Engineer: The target is 3-hydroxyacyl-[acyl-carrier-protein] dehydratase from Silvanigrellales.

Target sequence: MGSIFDKIIMNAEEIKKCLPHRDPLLLIDVVHDLKLGESIIASKLLTKDDPVFRGHFPDNPVYPGVYYIEGIAQAGAILAFLTRNDKGITEEKLGFLSSVDEARFRRPGSPNDKIRYEVAIEKMRGPFVWMKGKAYINDEIAAECKLSIAIAPKKGLNK

Starting minibinder: MSELQQLFKEENEADLYEFFEENREDFEAGDAEAFEELEEHVADLRDFLRLLGINLNIKVRFVGGELEVEIRP

Co-folded model of the target and the binder:
Amino acid sequence: MGSIFDKIIMNAEEIKKCLPHRDPLLLIDVVHDLKLGESIIASKLLTKDDPVFRGHFPDNPVYPGVYYIEGIAQAGAILAFLTRNDKGITEEKLGFLSSVDEARFRRPGSPNDKIRYEVAIEKMRGPFVWMKGKAYINDEIAAECKLSIAIAPKKGLNK
Amino acid sequence: MSELQQLFKEENEADLYEFFEENREDFEAGDAEAFEELEEHVADLRDFLRLLGINLNIKVRFVGGELEVEIRP
């Protein structure tokens, strides 16, 4: 049986059509599973060339704890946008991280680690989506939190 | 009212009325949790308006057992 990483639902180009994030702040490489209205499994391969390791830290590369939270949020945003699109809400959207609660950081990430993100929707109401998320390295929790995003139409926000 | 203000108003007034109708029996019974959930959602919407810099005020009240929502500058 192949690993979950072998199943590819969305590649990088498809992710960029969904998320506005770009290098160096696009933190999701692949989506492996997607259950609209429920959950997403996604991943990121940490490489020596990841720009974050130039600053964190120059002689001791370790993935910053807060970057796990951003990765969880980005995976959650993919799930939320696609869930809303399936319900006929297809206008171009921006998602804003609205809250982060109960964050825990349990192990560091290093170059060559592959992060598995698992994010599930707990509740949706109006523009808000509440989710819980976990980041795994080698099937052990590296970080977890509850978070919410608020989704607004992109049109009109810059006026 | 700007286009963004109008979209926010239309979507969220409709959602608030839908929430009321879905939970009408709880509101009619005076269920404190139903009222609390409504107030929490309205507070979240106000925070979101501040985050986006959108000049709108949300007023929610009950008149004769029916929900009244007013979202306007």

Analyst: All structures and outcomes here are computed predictions, not experimental measurements.

Engineer: Does L45M, in the binder's second helix, reduce binding to the target?

Analyst: Yes, predicted binding drops, so Leu45 stays. The leucine rests against target Pro127 and Phe128, while the methionine variant cannot be placed reliably. A branched side chain may fit there better than a longer, more flexible one.

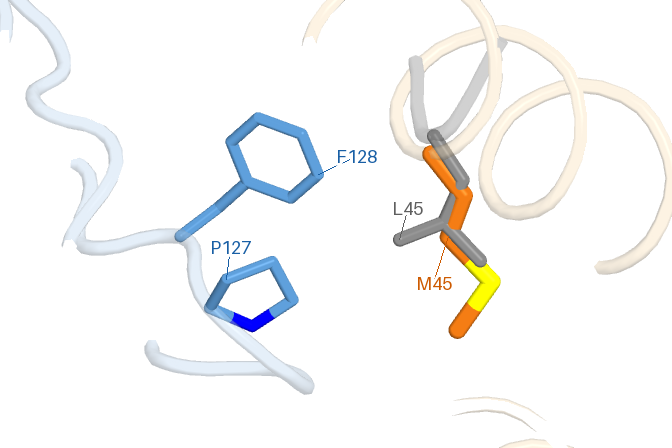
L45M, laid onto the earlier design's pose near target Pro127 and Phe128, with the old side chain gray, the new one orange and target residues blue. Throughout, dashed lines are the polar contacts of just the one model drawn; the text counts only contacts that most of the models share.

Engineer: Does F48L, a turn along that helix, sacrifice binding strength?

Analyst: No, predicted strength is about the same, though the variant's pose is uncertain. Binder Phe48 lies across target Pro127, Phe128, Ala150, Ile151 and Ala152. Leucine may preserve enough hydrophobic character for that patch, but its contacts are unknown. Phe48 is kept.

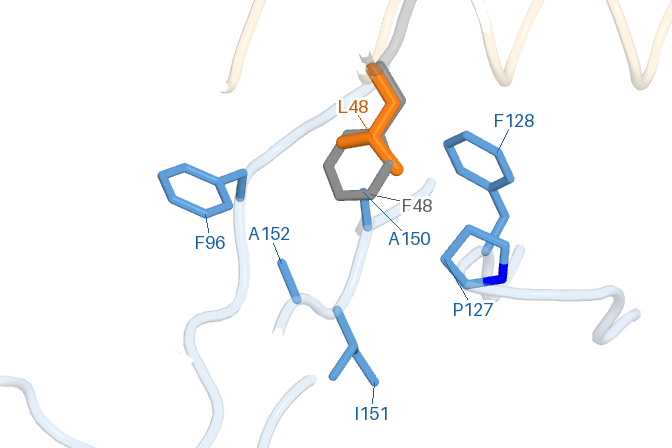
F48L among target Phe96, Pro127, Phe128 and Ala150 to Ala152.

Engineer: What is the expected affinity change for D44V, also in the second helix?

Analyst: A decrease, so Asp44 remains. It lies against target Phe128, where valine might seem a natural partner, yet the variant has no dependable pose. Valine's poor fit to helices could contribute, as could the lost charge.

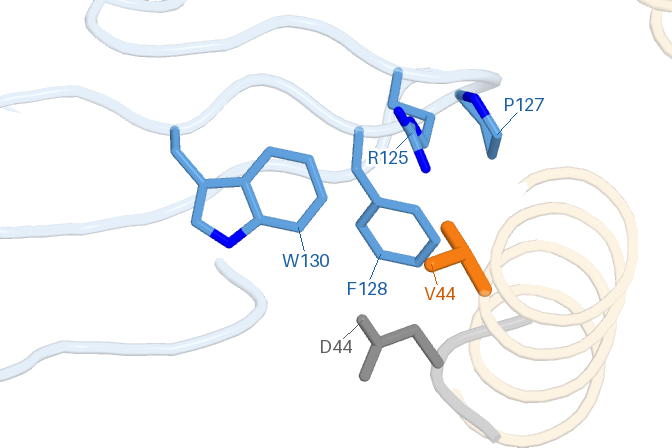
D44V with target Arg125, Pro127, Phe128 and Trp130.

Engineer: Rank L7I plus H41F against the working design: which binds more strongly?

Analyst: The variant is predicted to be far stronger and becomes the working design. In the second helix, Phe41 keeps the histidine's contacts with target Arg125 and Phe128 and adds Gly126. In the first, Leu7 grazes target Pro153, while Ile7 also brushes Lys155 and Gly156. Binder Phe8 gains contact with target Ala152.

Salt bridges disappear from binder Asp15 and Glu22 to target Arg125, and from binder Glu37 to target Lys123. Better nonpolar packing plausibly outweighs them, though neither replacement can take the credit alone.

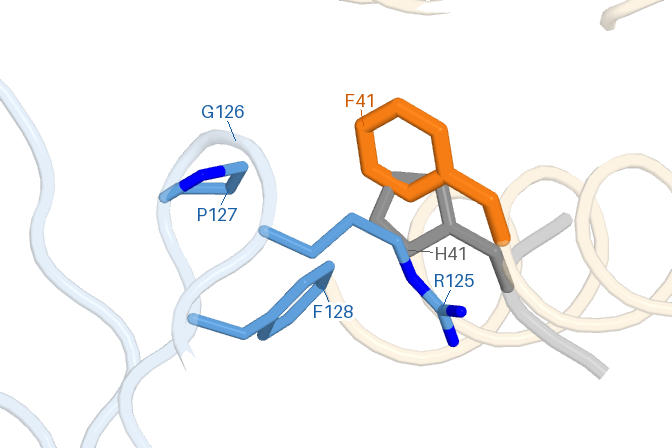
H41F beside target Arg125, Gly126, Pro127 and Phe128.

Engineer: Does E40D, in the second helix, improve affinity?

Analyst: No, predicted affinity is steady, and Glu40 stays. Either side chain only skims target Arg125, so shortening it while keeping the charge probably changes little.

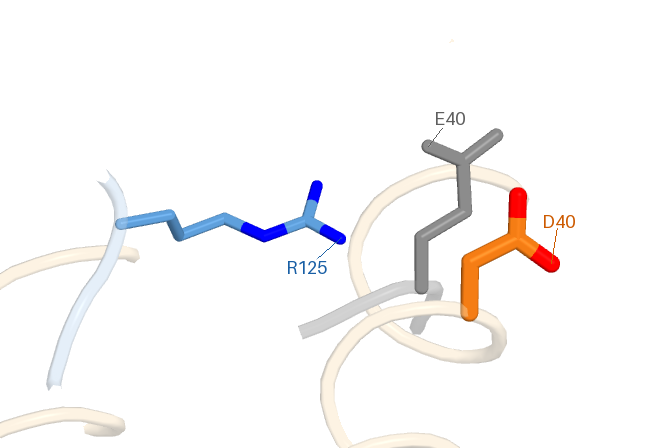
E40D with target Arg125.

Engineer: Does L51F, further along the same helix, reduce binding?

Analyst: No, it increases predicted binding and is carried forward. In the working design Leu51 hardly reaches target Phe96, whereas Phe51 settles against it. The larger aromatic side chain seems to close a gap.

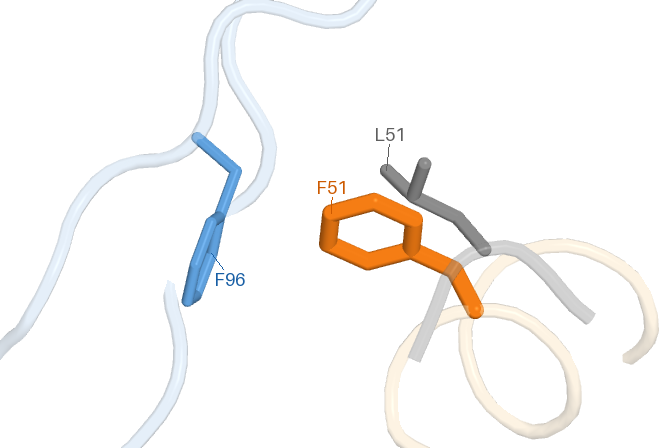
L51F with target Phe96.

Engineer: Does L4S, in the first helix, sacrifice binding strength?

Analyst: No, computed strength improves, and Ser4 joins the working design. Leu4 leans on target Gly156 and Leu157, while serine hydrogen-bonds to the backbone of target Gly156 and Asn158. Binder Ile7 now packs against target Lys155 and Gly156, and binder Phe8 also meets that glycine. A small polar residue may both engage the exposed backbone and let its neighbours approach.

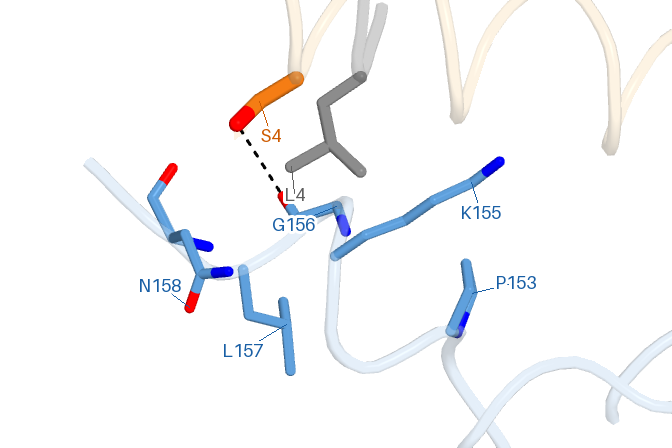
L4S near target Pro153 and Lys155 to Asn158.

Engineer: What affinity change is expected for L52Y, in the second helix?

Analyst: A large decrease, so Leu52 is retained. It nestles against target Phe96 and Leu157, and the tyrosine variant yields no trustworthy pose. That nonpolar spot may lack room for the ring or a partner for its hydroxyl.

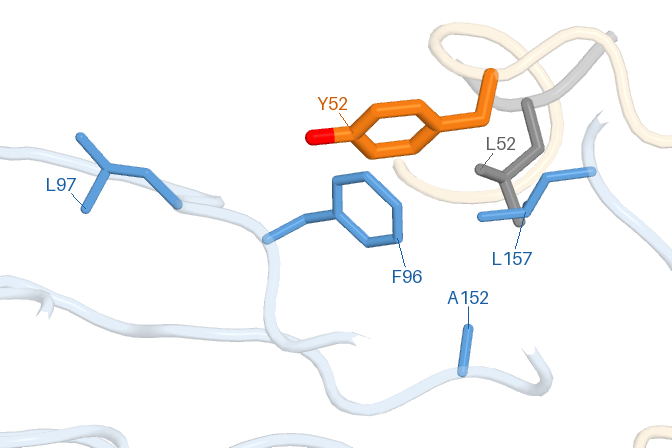
L52Y among target Phe96, Leu97, Ala152 and Leu157.

Engineer: Which binds more strongly, the variant with F19V and F48K or the working design?

Analyst: The working design, by a wide predicted margin, so it stands. Phe19, in the first helix, lies against target Arg125, and binder Phe48 covers its hydrophobic patch, now including target Phe96. The variant cannot be positioned with confidence. Burying lysine's charge is probably costly, and valine may fall short of the arginine, but the effects cannot be separated.

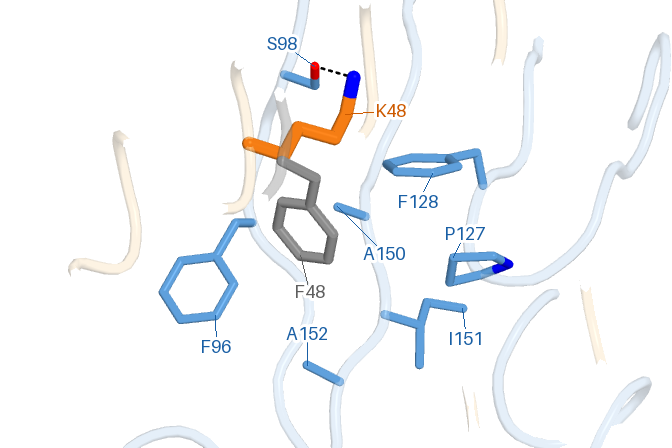
F48K with target Phe96, Ser98, Pro127, Phe128 and Ala150 to Ala152.

Engineer: Can you tell me whether D44V with F48Y improves affinity?

Analyst: Predicted affinity drops sharply, and neither is kept. Val44 touches target Phe128 just as aspartate does. Tyr48 holds target Pro127, Phe128, Ala150 and Ala152 but loses Phe96 and Ile151. A close approach of like charges, binder Glu11 and target Glu91, also disappears without rescuing the variant. The hydroxyl may suit the patch poorly, but D44V is unfavorable alone in the starting design, so tyrosine cannot be singled out.

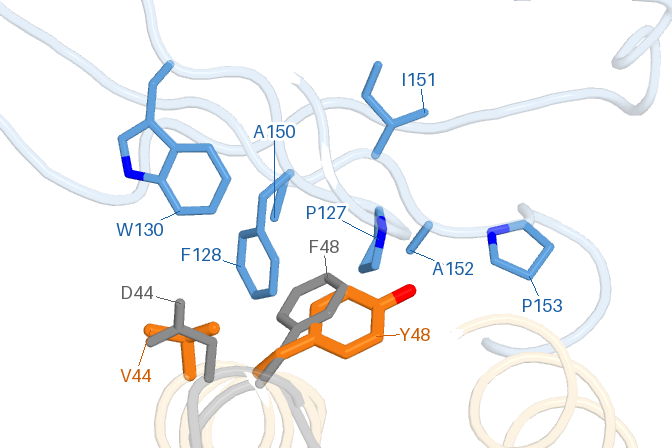
F48Y and D44V near target Pro127, Phe128, Trp130 and Ala150 to Pro153.

Engineer: Do S4T and F41L together reduce binding?

Analyst: Yes, modelled binding is reduced, so Ser4 and Phe41 stay. Thr4 touches target Gly156 and keeps the hydrogen bond to its backbone, but loses the one to Asn158. Leu41 retains target Arg125 and Phe128 without Gly126, and binder Phe48 comes away from target Pro127. Either the added methyl or the missing ring could be responsible.

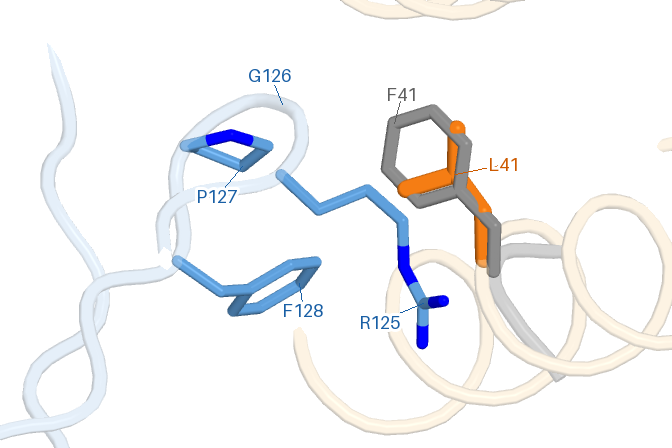
F41L beside target Arg125, Gly126, Pro127 and Phe128.

Engineer: Does F51R sacrifice binding strength?

Analyst: No, predicted strength is preserved, though with no gain Phe51 stays. Arginine still lies against target Phe96 and adds a hydrogen bond to the backbone of target Leu97. Since both outdo leucine, reach may matter more here than an aromatic ring.

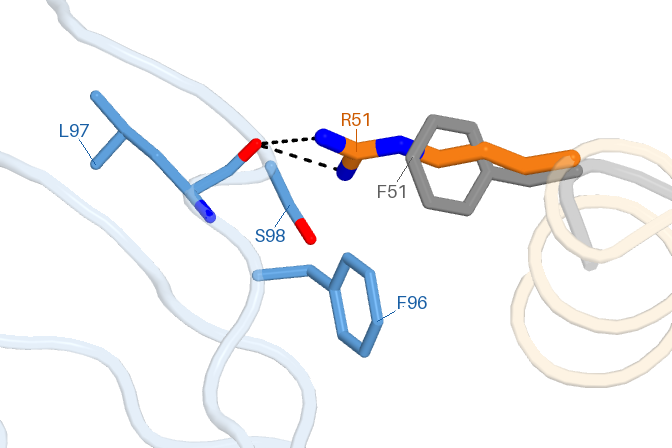
F51R with target Phe96, Leu97 and Ser98.

Engineer: What is the expected affinity change for F19S?

Analyst: A large decrease, and Phe19 is kept. Its ring rests against target Arg125, whereas the serine variant has no reliable pose. This replacement isolates the position, suggesting that the ring matters as a surface for the arginine, as support for the binder's fold, or both.

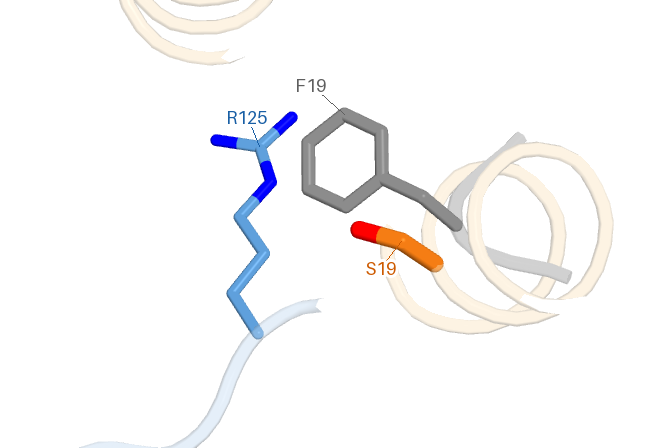
F19S with target Arg125.

Engineer: How does L45I with F48Y rank against the working design?

Analyst: The working design is predicted to bind more strongly and remains in place. Ile45 keeps target Phe128 but loses leucine's contact with Pro127. Tyr48 hydrogen-bonds to the backbone of target Ile151, yet gives up packing against that residue and Phe96. The new bond apparently fails to repay the combined loss of fit.

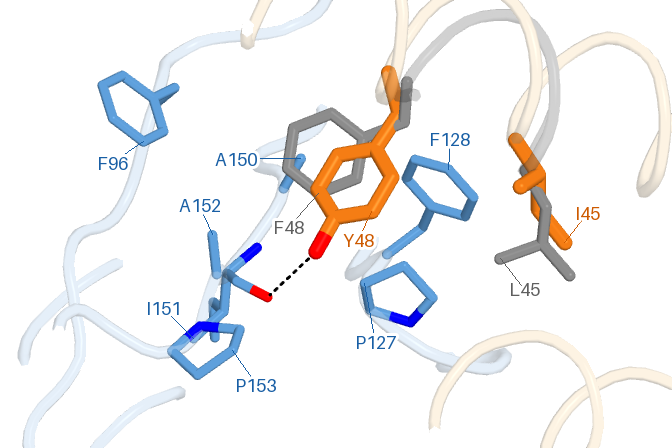
F48Y and L45I among target Phe96, Pro127, Phe128 and Ala150 to Pro153.

Engineer: Does E37N, in the second helix, improve affinity?

Analyst: No, computed affinity holds steady, and Glu37 stays. In the working design it lies along target Arg125 and forms a salt bridge with it, while asparagine makes only glancing contact. The bridge may be worth little because water competes for both charges.

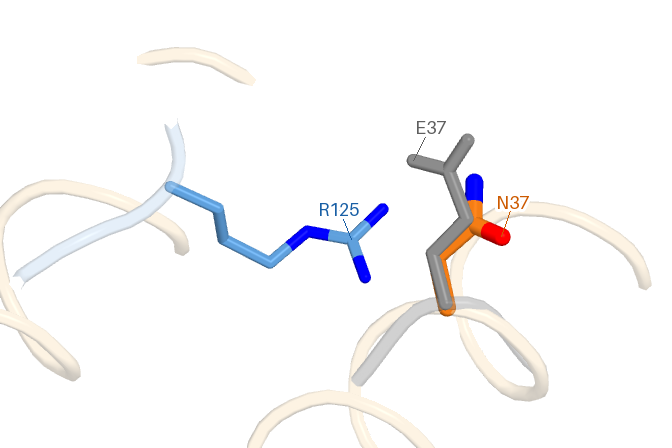
E37N with target Arg125.

Engineer: Does F19W reduce binding?

Analyst: Yes, it lowers predicted binding, so Phe19 remains. Both rings contact target Arg125, so the contacts do not explain the loss. With serine also unfavorable, phenylalanine may simply be nearest the size this position accommodates.

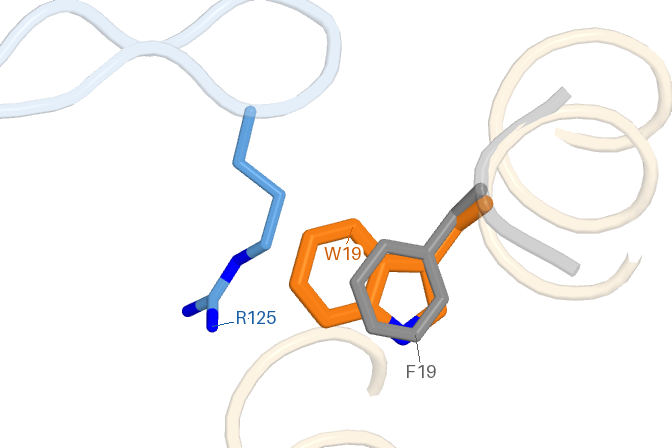
F19W with target Arg125.

Engineer: Do F8S and D15I, both in the first helix, sacrifice binding strength?

Analyst: Yes, predicted strength falls steeply, and neither is adopted. Phe8 spans target Ala152, Pro153, Gly156 and Leu157, while Ser8 makes no lasting contact. Ile15 touches target Gly126, as Asp15 does. Binder Ser4 loses its hydrogen bonds to the target backbone, and binder Ile7 leaves target Lys155.

Binder Glu22 gains a salt bridge to target Arg125, and binder Phe41 reaches target Trp130, but these do not compensate. Removing the ring plausibly loosens the start of the helix, although D15I may contribute.

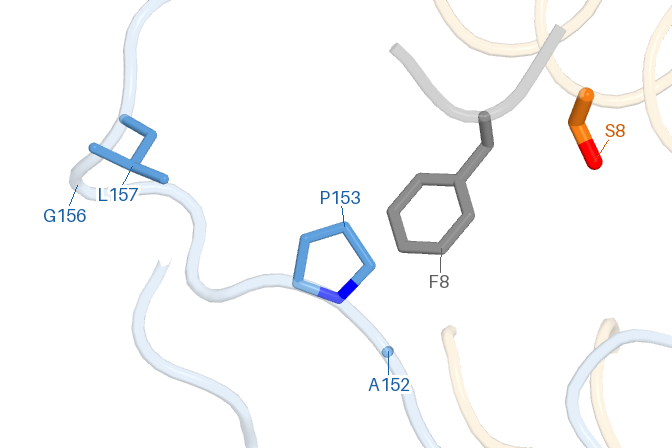
F8S near target Ala152, Pro153, Gly156 and Leu157.

Engineer: Which design is best overall?

Analyst: The one carrying L4S, L7I, H41F and L51F. It is predicted to bind far better than the start, and its interface is modelled with confidence.

Final sequence: MSESQQIFKEENEADLYEFFEENREDFEAGDAEAFEELEEFVADLRDFLRFLGINLNIKVRFVGGELEVEIRP

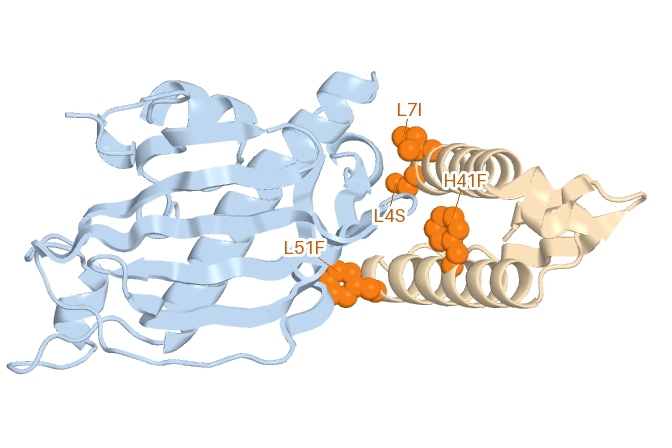
The whole final complex, with the target pale blue, the binder pale orange and side chains that differ from the start as orange spheres.

Engineer: What does this target want from a binder?

Analyst: The predictions favor a closely fitted hydrophobic face. On the binder's second helix, Phe41 and Leu45 cover the target's stretch from Arg125 to Phe128, and Phe48 extends to the strand at Ala150 to Ala152. Leucine may also serve at position 48, though that result is doubtful. Target Phe96 is best met by leucine at binder position 52 and a longer side chain, phenylalanine or arginine, at 51.

On the first helix, they favor Phe19 against target Arg125 and a small hydrogen-bonding serine at position 4 for the backbone of target Gly156 and Asn158. Binder Ile7 and Phe8 pack nearby, though the evidence for them, as for Phe41, comes from paired replacements.

They disfavor methionine at binder position 45, valine in place of Asp44, tyrosine at 52, and serine or tryptophan at 19. Variants that include lysine or tyrosine at 48, or serine at 8, also fare poorly. Salt bridges around target Arg125 appear expendable, and added hydrogen bonds look most useful when the surrounding packing is preserved.